# Tuning a minibinder against a DUF6894 protein

The target is a DUF6894 domain-containing protein from Methylobacteriaceae.

Target sequence: MPRYFFDVEDGVRTVDEVGTELEGPQAAALEAIKTMLEIGRFEAVIKNERRLNVLVRNEQGSPIYRTEMLIGAIWFIDEGHGAGSNL

Starting binder sequence: ELLSLLKKQLNDSSSELYRAARFFIRRYKSSDDKGERAAKSARVQYLIYAMSRSPEEFEELLKAFRKEIQ

Computed backbone of the complex, before any changes:
Amino acid sequence: MPRYFFDVEDGVRTVDEVGTELEGPQAAALEAIKTMLEIGRFEAVIKNERRLNVLVRNEQGSPIYRTEMLIGAIWFIDEGHGAGSNL
Amino acid sequence: ELLSLLKKQLNDSSSELYRAARFFIRRYKSSDDKGERAAKSARVQYLIYAMSRSPEEFEELLKAFRKEIQ
Repeated sequence: MPRYFFDVEDGVRTVDEVGTELEGPQAAALEAIKTMLEIGRFEAVIKNERRLNVLVRNEQGSPIYRTEMLIGAIWFIDEGHGAGSNL
Repeated sequence: ELLSLLKKQLNDSSSELYRAARFFIRRYKSSDDKGERAAKSARVQYLIYAMSRSPEEFEELLKAFRKEIQ
């Protein structure tokens, strides 16, 4: 089966040197979305805006698919901001 | 290392948990902030639990994680 590589970017690039064997490019696109959402579920609403994307590369190193999410969260009350942190 | 052990356990074709763990382990190691490190550690431990198929596997993976971050 073809091997695909999933690089994760959120201001810092996390390169995938291992890859995953999948049946084809549609399977790889689904895996990219699943990976993005799994990471994103932990990062949502904890901080200000989050931008996260996953780039899929094939065995030749060529990009074939990219998925991106933007997470924005707004507090309408002051008690929500960092729980009294002076950050 | 923990990532090598996790990779051996994968069915491969739907391994978003492994990629999430890889992401958070790298961010744990690159952070100097205590709060960020604690948050990333909790996420890695959750992902180790989610990927484990037995209490024995969970303990092995958790031990490997603790050893890697000491």

All structures and outcomes here are computed predictions, and none has been confirmed by experiment.

## 1. E16L/A20F/R26S

The starting binder is the first template. On its helix 2, E16 touches target K34 and T35, A20 meets target E38, and R26 forms a salt bridge with target E17.

Predicted affinity is lower. The variant cannot be placed reliably, so contacts cannot show which substitution is responsible.

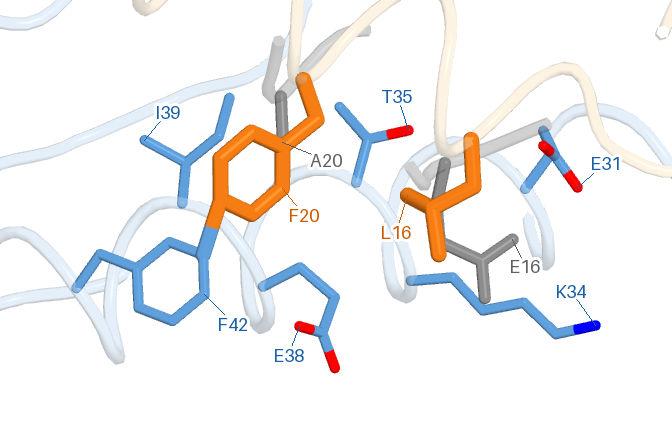
E16L/A20F near target E31, K34, T35 and E38, with old side chains gray, new ones orange and target residues blue. The close-ups each come from a single predicted structure, whose polar contacts are dashed; a bond that most other predictions lack is treated as absent in the text.

## 2. E16D/R43F

Binder E16 lies near the like-charged target E31. On helix 3, R43 hydrogen-bonds to the backbone of target F42 and pairs with target E43.

This variant is expected to be a weaker binder, and its placement is uncertain. Aspartate may preserve the repulsion, while phenylalanine cannot supply arginine's polar bonds.

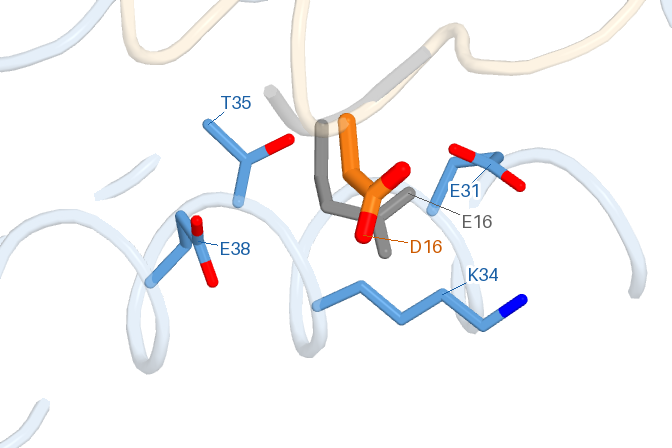
E16D beside target E31, K34, T35 and E38.

## 3. D12L/S13L/R27L

In a binder loop, D12 grazes target T20 and S13 has no lasting contact. On helix 2, R27 pairs with target D10 and hydrogen-bonds to the backbone of target V12.

The combination is predicted to be harmful. No dependable complex emerges, leaving open whether the greasier loop or the lost arginine matters more.

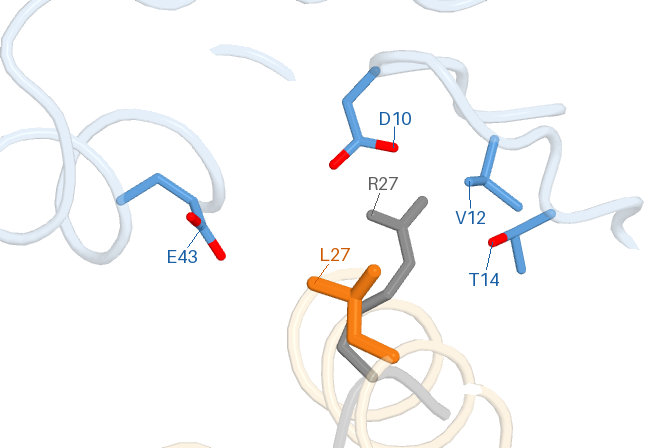
R27L near target D10, V12, T14 and E43.

## 4. E16Q/F23H

Binder E16 places its negative charge near target E31. Farther along helix 2, F23 rests against target V8, D10 and I39.

Predicted affinity is much higher, and the variant becomes the template. H23 keeps those neighbors and adds hydrogen bonds to target D10 and T14, while neutral Q16 lies against target K34, T35 and E38. A polar ring suited to a partly polar site and relief of repulsion may both contribute, but the trial does not separate them.

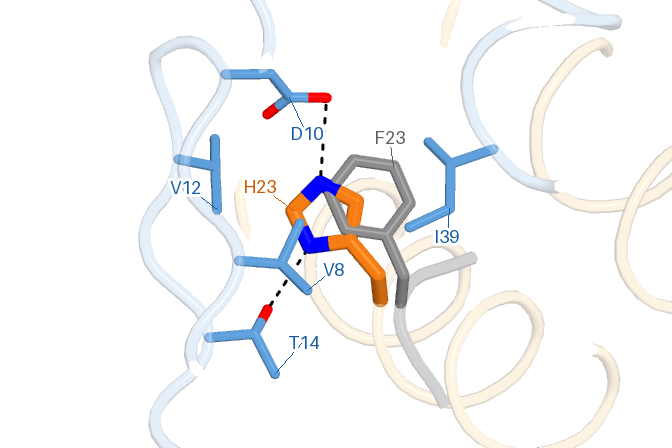
F23H among target V8, D10, V12, T14 and I39.

## 5. S15R/R22H

On binder helix 2, S15 brushes target E31, while R22 touches target T14 and forms a salt bridge with target D16.

The pair is predicted to be very harmful. R15 gains a salt bridge to target E31, but H22 retains only the T14 contact. Losing the D16 pairing plausibly outweighs the gain.

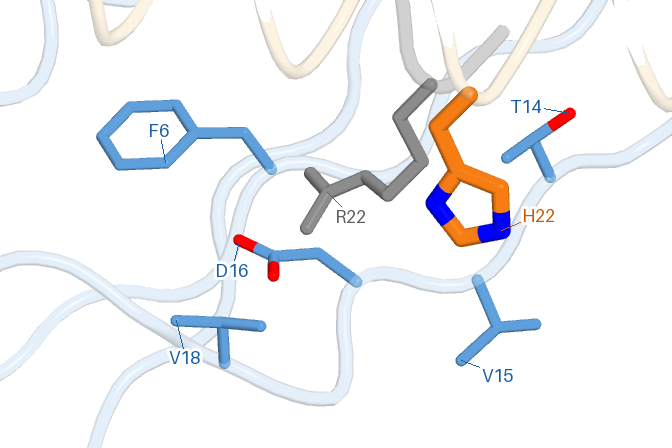
R22H near target T14, V15 and D16.

## 6. R19T/R22K

On binder helix 2, R19 leans on target F6, hydrogen-bonds to target T20 and T35, and pairs with target E31. Binder R22 pairs with target D16.

A much weaker binder is expected, with no reliable placement. Lysine keeps the charge at position 22, but threonine is probably too short to replace R19's network. Either change could contribute.

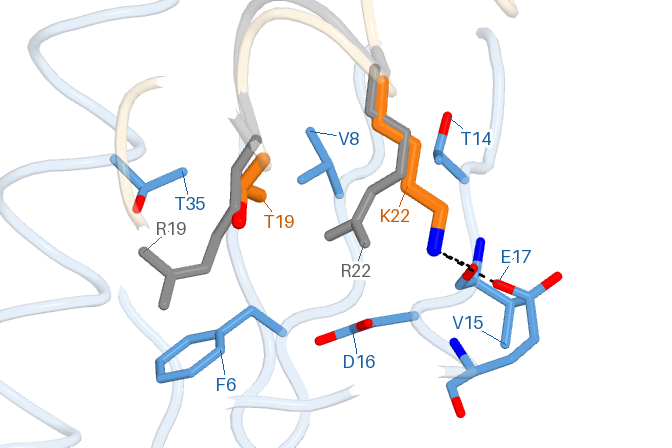
R19T/R22K near target F6, T14, D16 and T35.

## 7. K7R

K7, on binder helix 1, touches target V18.

The substitution is predicted to be harmless but brings no clear gain, so the template stays. R7 keeps the same contact, which suggests that either long, basic side chain serves here.

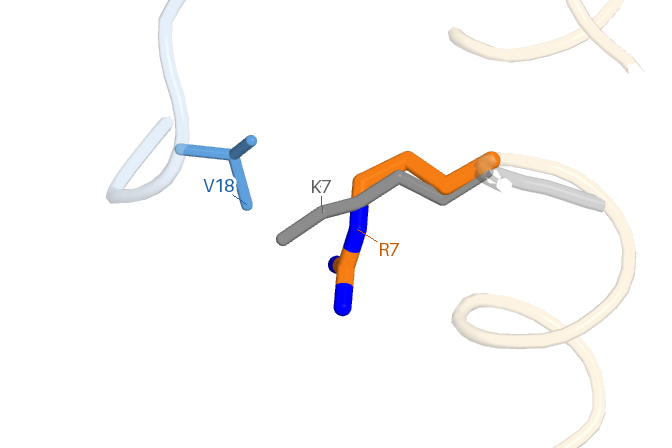
K7R beside target V18.

## 8. S15R/R26N/R27A

Binder S15 is just within reach of target E31, and binder R26 hydrogen-bonds to the backbone of target R13. Binder R27 touches target V12 and pairs with target D10, but also sits near the positive target R50.

Predicted affinity is higher, and all three substitutions enter the template. R15 forms a salt bridge with target E31. N26 keeps the backbone bond and adds one to target T14, while A27 still touches target V12. The new bonds and reduced repulsion may together repay the lost D10 salt bridge.

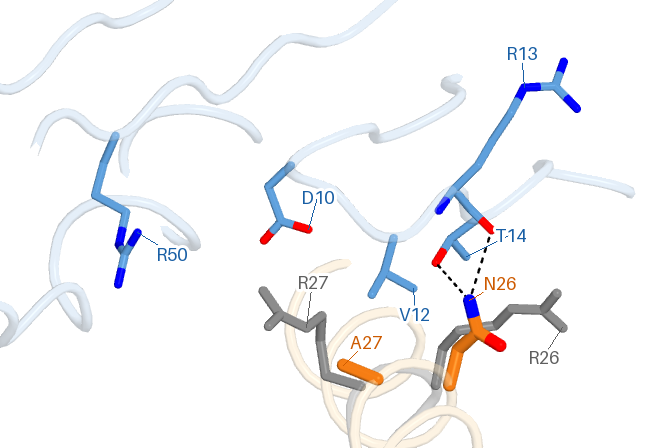
R26N/R27A near target D10, V12, R13, T14 and R50.

## 9. Y18Q/R43Q

Y18, on binder helix 2, skims target V18. Binder R43 lies against target F42 and bonds to its backbone.

The variant is expected to be a much weaker binder. Q18 has no stable partner, and Q43 keeps the backbone bond but rests on target E43 instead of F42. Binder R22 also loses target D16, so the cost may be spread across the interface.

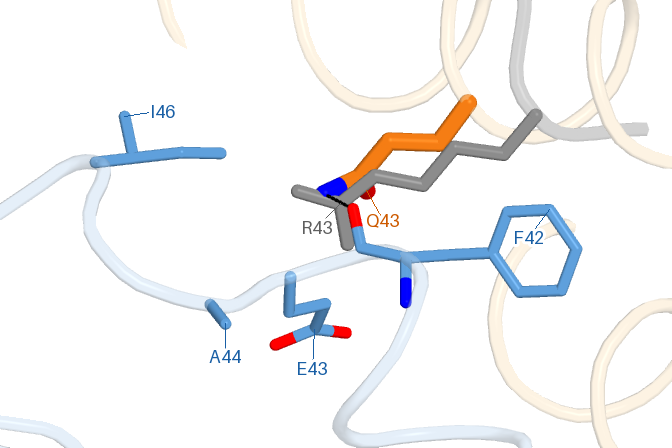
R43Q near target F42, E43, A44 and I46.

## 10. R19D/A20I

Binder R19 bonds to target T20, E31 and T35, while its neighbor A20 makes only glancing contact with target E38 and I39.

Predicted affinity is far lower, and the binding mode is unresolved. Aspartate would likely repel target E31, and isoleucine may crowd the target helix.

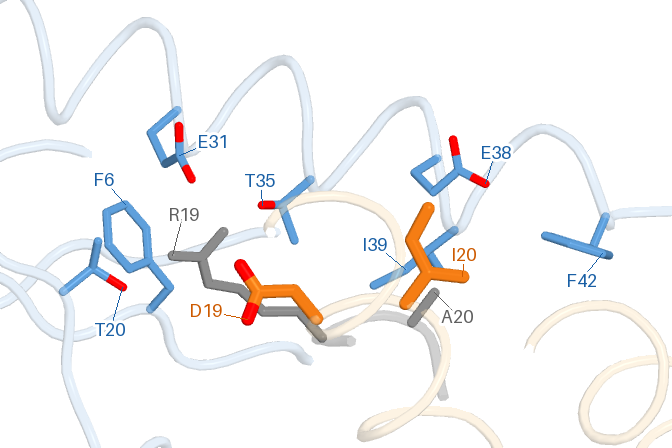
R19D/A20I laid onto the template's pose, near target F6, T20, E31, T35, E38 and I39.

## 11. F58Y

F58, on binder helix 4, has no persistent contact with the target.

Adding the hydroxyl is predicted to be harmful. Y58 does not engage the target either, so the contacts do not explain the result.

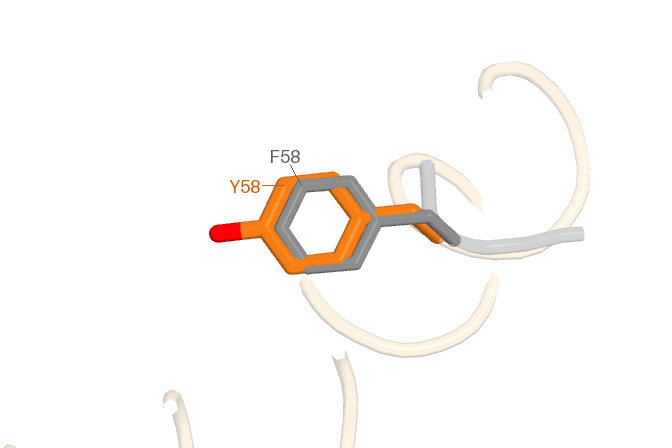
F58Y, with no target residue close enough to draw.

## 12. F24A

F24, on binder helix 2, nestles against the hydrophobic target residues I39 and F42.

A much weaker binder is predicted. A24 reaches neither residue, and binder H23 and A27 lose contact with target I39 and V12, respectively. The ring probably both covers this hydrophobic patch and helps seat the helix.

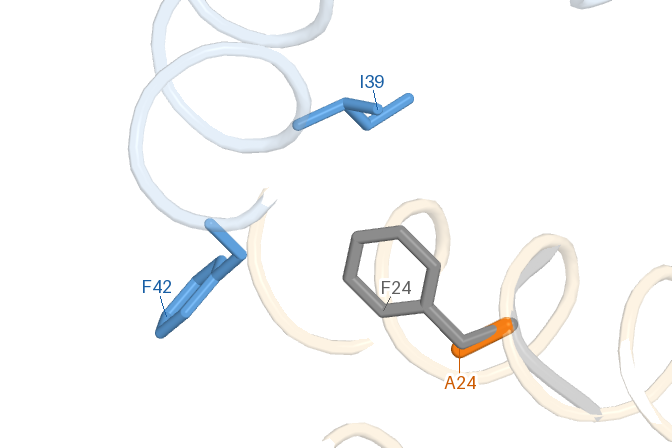
F24A beside target I39 and F42.

## 13. Y18F/R43G

Binder Y18 lightly meets target V18, and binder R43 holds target F42 through packing and a backbone hydrogen bond.

Predicted affinity is lower. Neither new residue keeps a regular target contact. Losing the hold on F42 is a plausible cause, and glycine may also loosen helix 3.

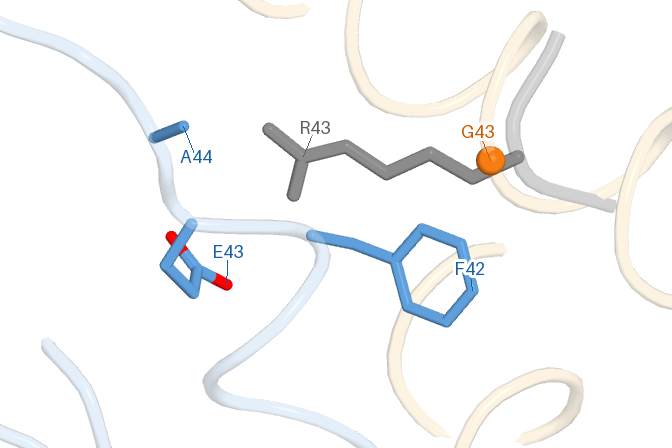
R43G near target F42, E43 and A44.

## 14. Q16R/R19M/A27V

Binder Q16 hydrogen-bonds to target E31, binder R19 engages target F6, T20, E31 and T35, and binder A27 touches target V12.

Together these are predicted to be very harmful. R16 pairs with target E31 but approaches the positive target K34. M19 trades arginine's network for a contact with target D16, and V27 still meets target V12. The lost network is a likely cause, although it is not tested alone.

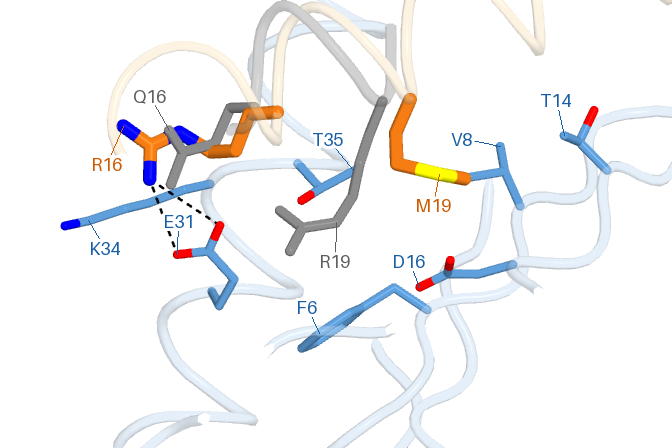
Q16R/R19M near target F6, D16, E31, K34 and T35.

## 15. R43L/Y46W

On binder helix 3, R43 and Y46 both lie against target F42. R43 bonds to its backbone, and Y46 to target R41.

Predicted affinity is much lower. The binder shifts, and neither replacement stays in contact. This suggests that hydrophobic bulk is not enough here without suitable shape and polar groups.

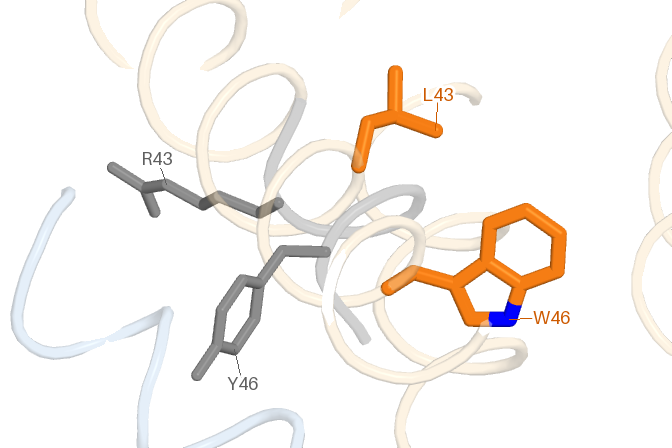
R43L/Y46W with the old binder laid onto the new pose and no target residue close enough to draw.

## 16. R22H/R43I/K67R

Binder R22 pairs with target D16, and binder R43 engages target F42. K67, on helix 4, has no regular target partner.

The result is expected to be a far weaker binder. In a shifted pose, H22 touches only target T14, I43 and R67 make no lasting contact, and binder Y46 loses target R41. Removing the arginines probably loosens the hold of both helix 2 and helix 3.

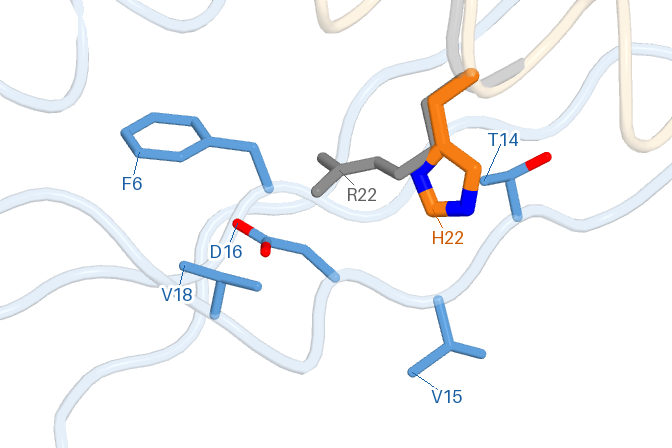
R22H near target F6, T14 and D16.

## 17. Q16P

Near the start of binder helix 2, Q16 hydrogen-bonds to target E31 and touches target K34, T35 and E38.

The substitution is predicted to be helpful and joins the template. P16 touches only target K34, while binder R15 now also lies against target E31. Proline is often tolerated in a helix's first turn, where its rigidity may help position neighboring side chains.

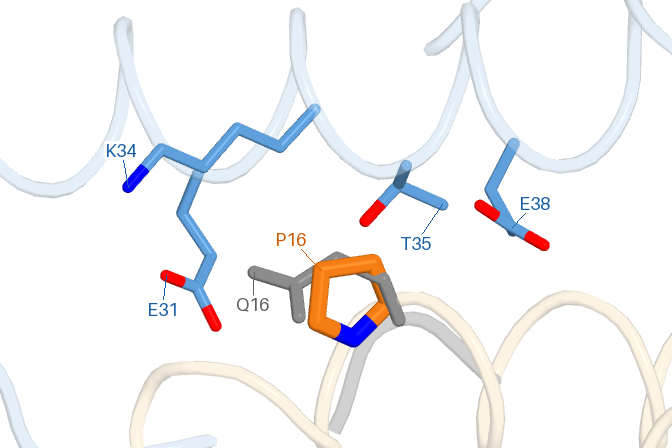
Q16P beside target E31, K34, T35 and E38.

## 18. R22E

Binder R22 rests against target D16 and forms a salt bridge with it.

Reversing the charge gives much lower predicted affinity. E22 leaves the target, the binder shifts, and helix 3 loses its hydrogen bonds to target R41 and F42. Replacing attraction to D16 with repulsion is the likely trigger.

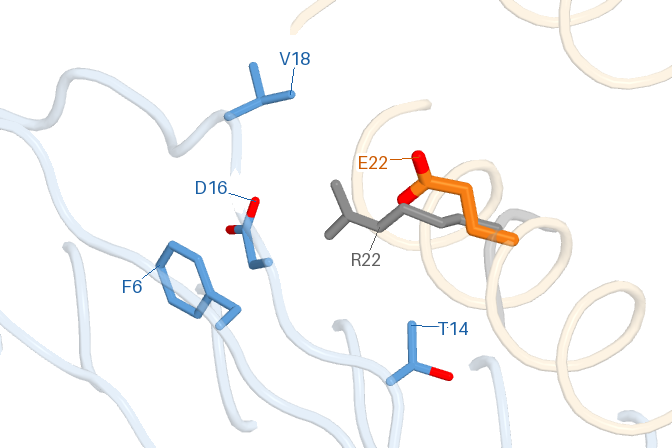
R22E near target F6, T14, D16 and V18.

## What this target wants from a binder

The best design comes from trial 17. It carries S15R/E16P/F23H/R26N/R27A relative to the start and is expected to be a much stronger binder, with a confidently predicted interface.

Final sequence: ELLSLLKKQLNDSSRPLYRAARHFINAYKSSDDKGERAAKSARVQYLIYAMSRSPEEFEELLKAFRKEIQ

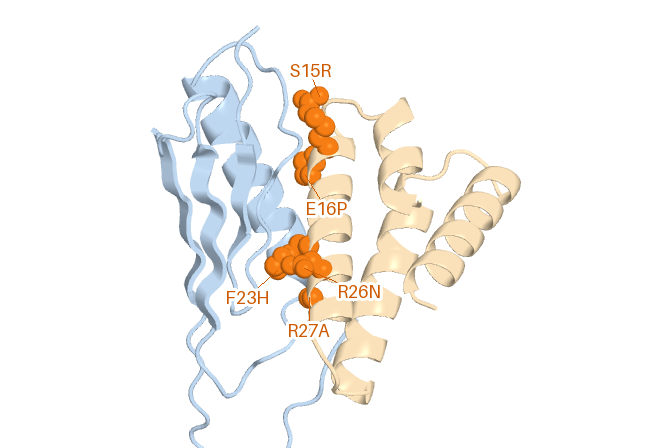
The final complex, with the target pale blue, the binder pale orange and side chains that differ from the start as orange spheres.

The predictions favor an interface carried mainly by binder helix 2, with arginines facing the target's acids: R15 and R19 toward target E31, and R22 toward target D16. They also favor a large hydrophobic side chain at position 24, against target I39 and F42. Single substitutions support R22 and F24, whereas the evidence for R15 and R19 comes from combinations.

Toward target D10, V12, R13 and T14, the favored combinations offer a hydrogen-bonding ring at binder position 23, a short amide at 26 and a small side chain at 27. At position 16, proline is preferred to glutamine. On helix 3, the predictions favor keeping R43 and Y46, which combine hydrogen bonds with packing around target R41 and F42, alongside the untested binder L47.

The predictions argue against an acid at binder position 22, shrinking F24 to alanine, and tyrosine at position 58. Replacing R19, R22 or R43 also looks unpromising, since every variant that does so has lower predicted affinity.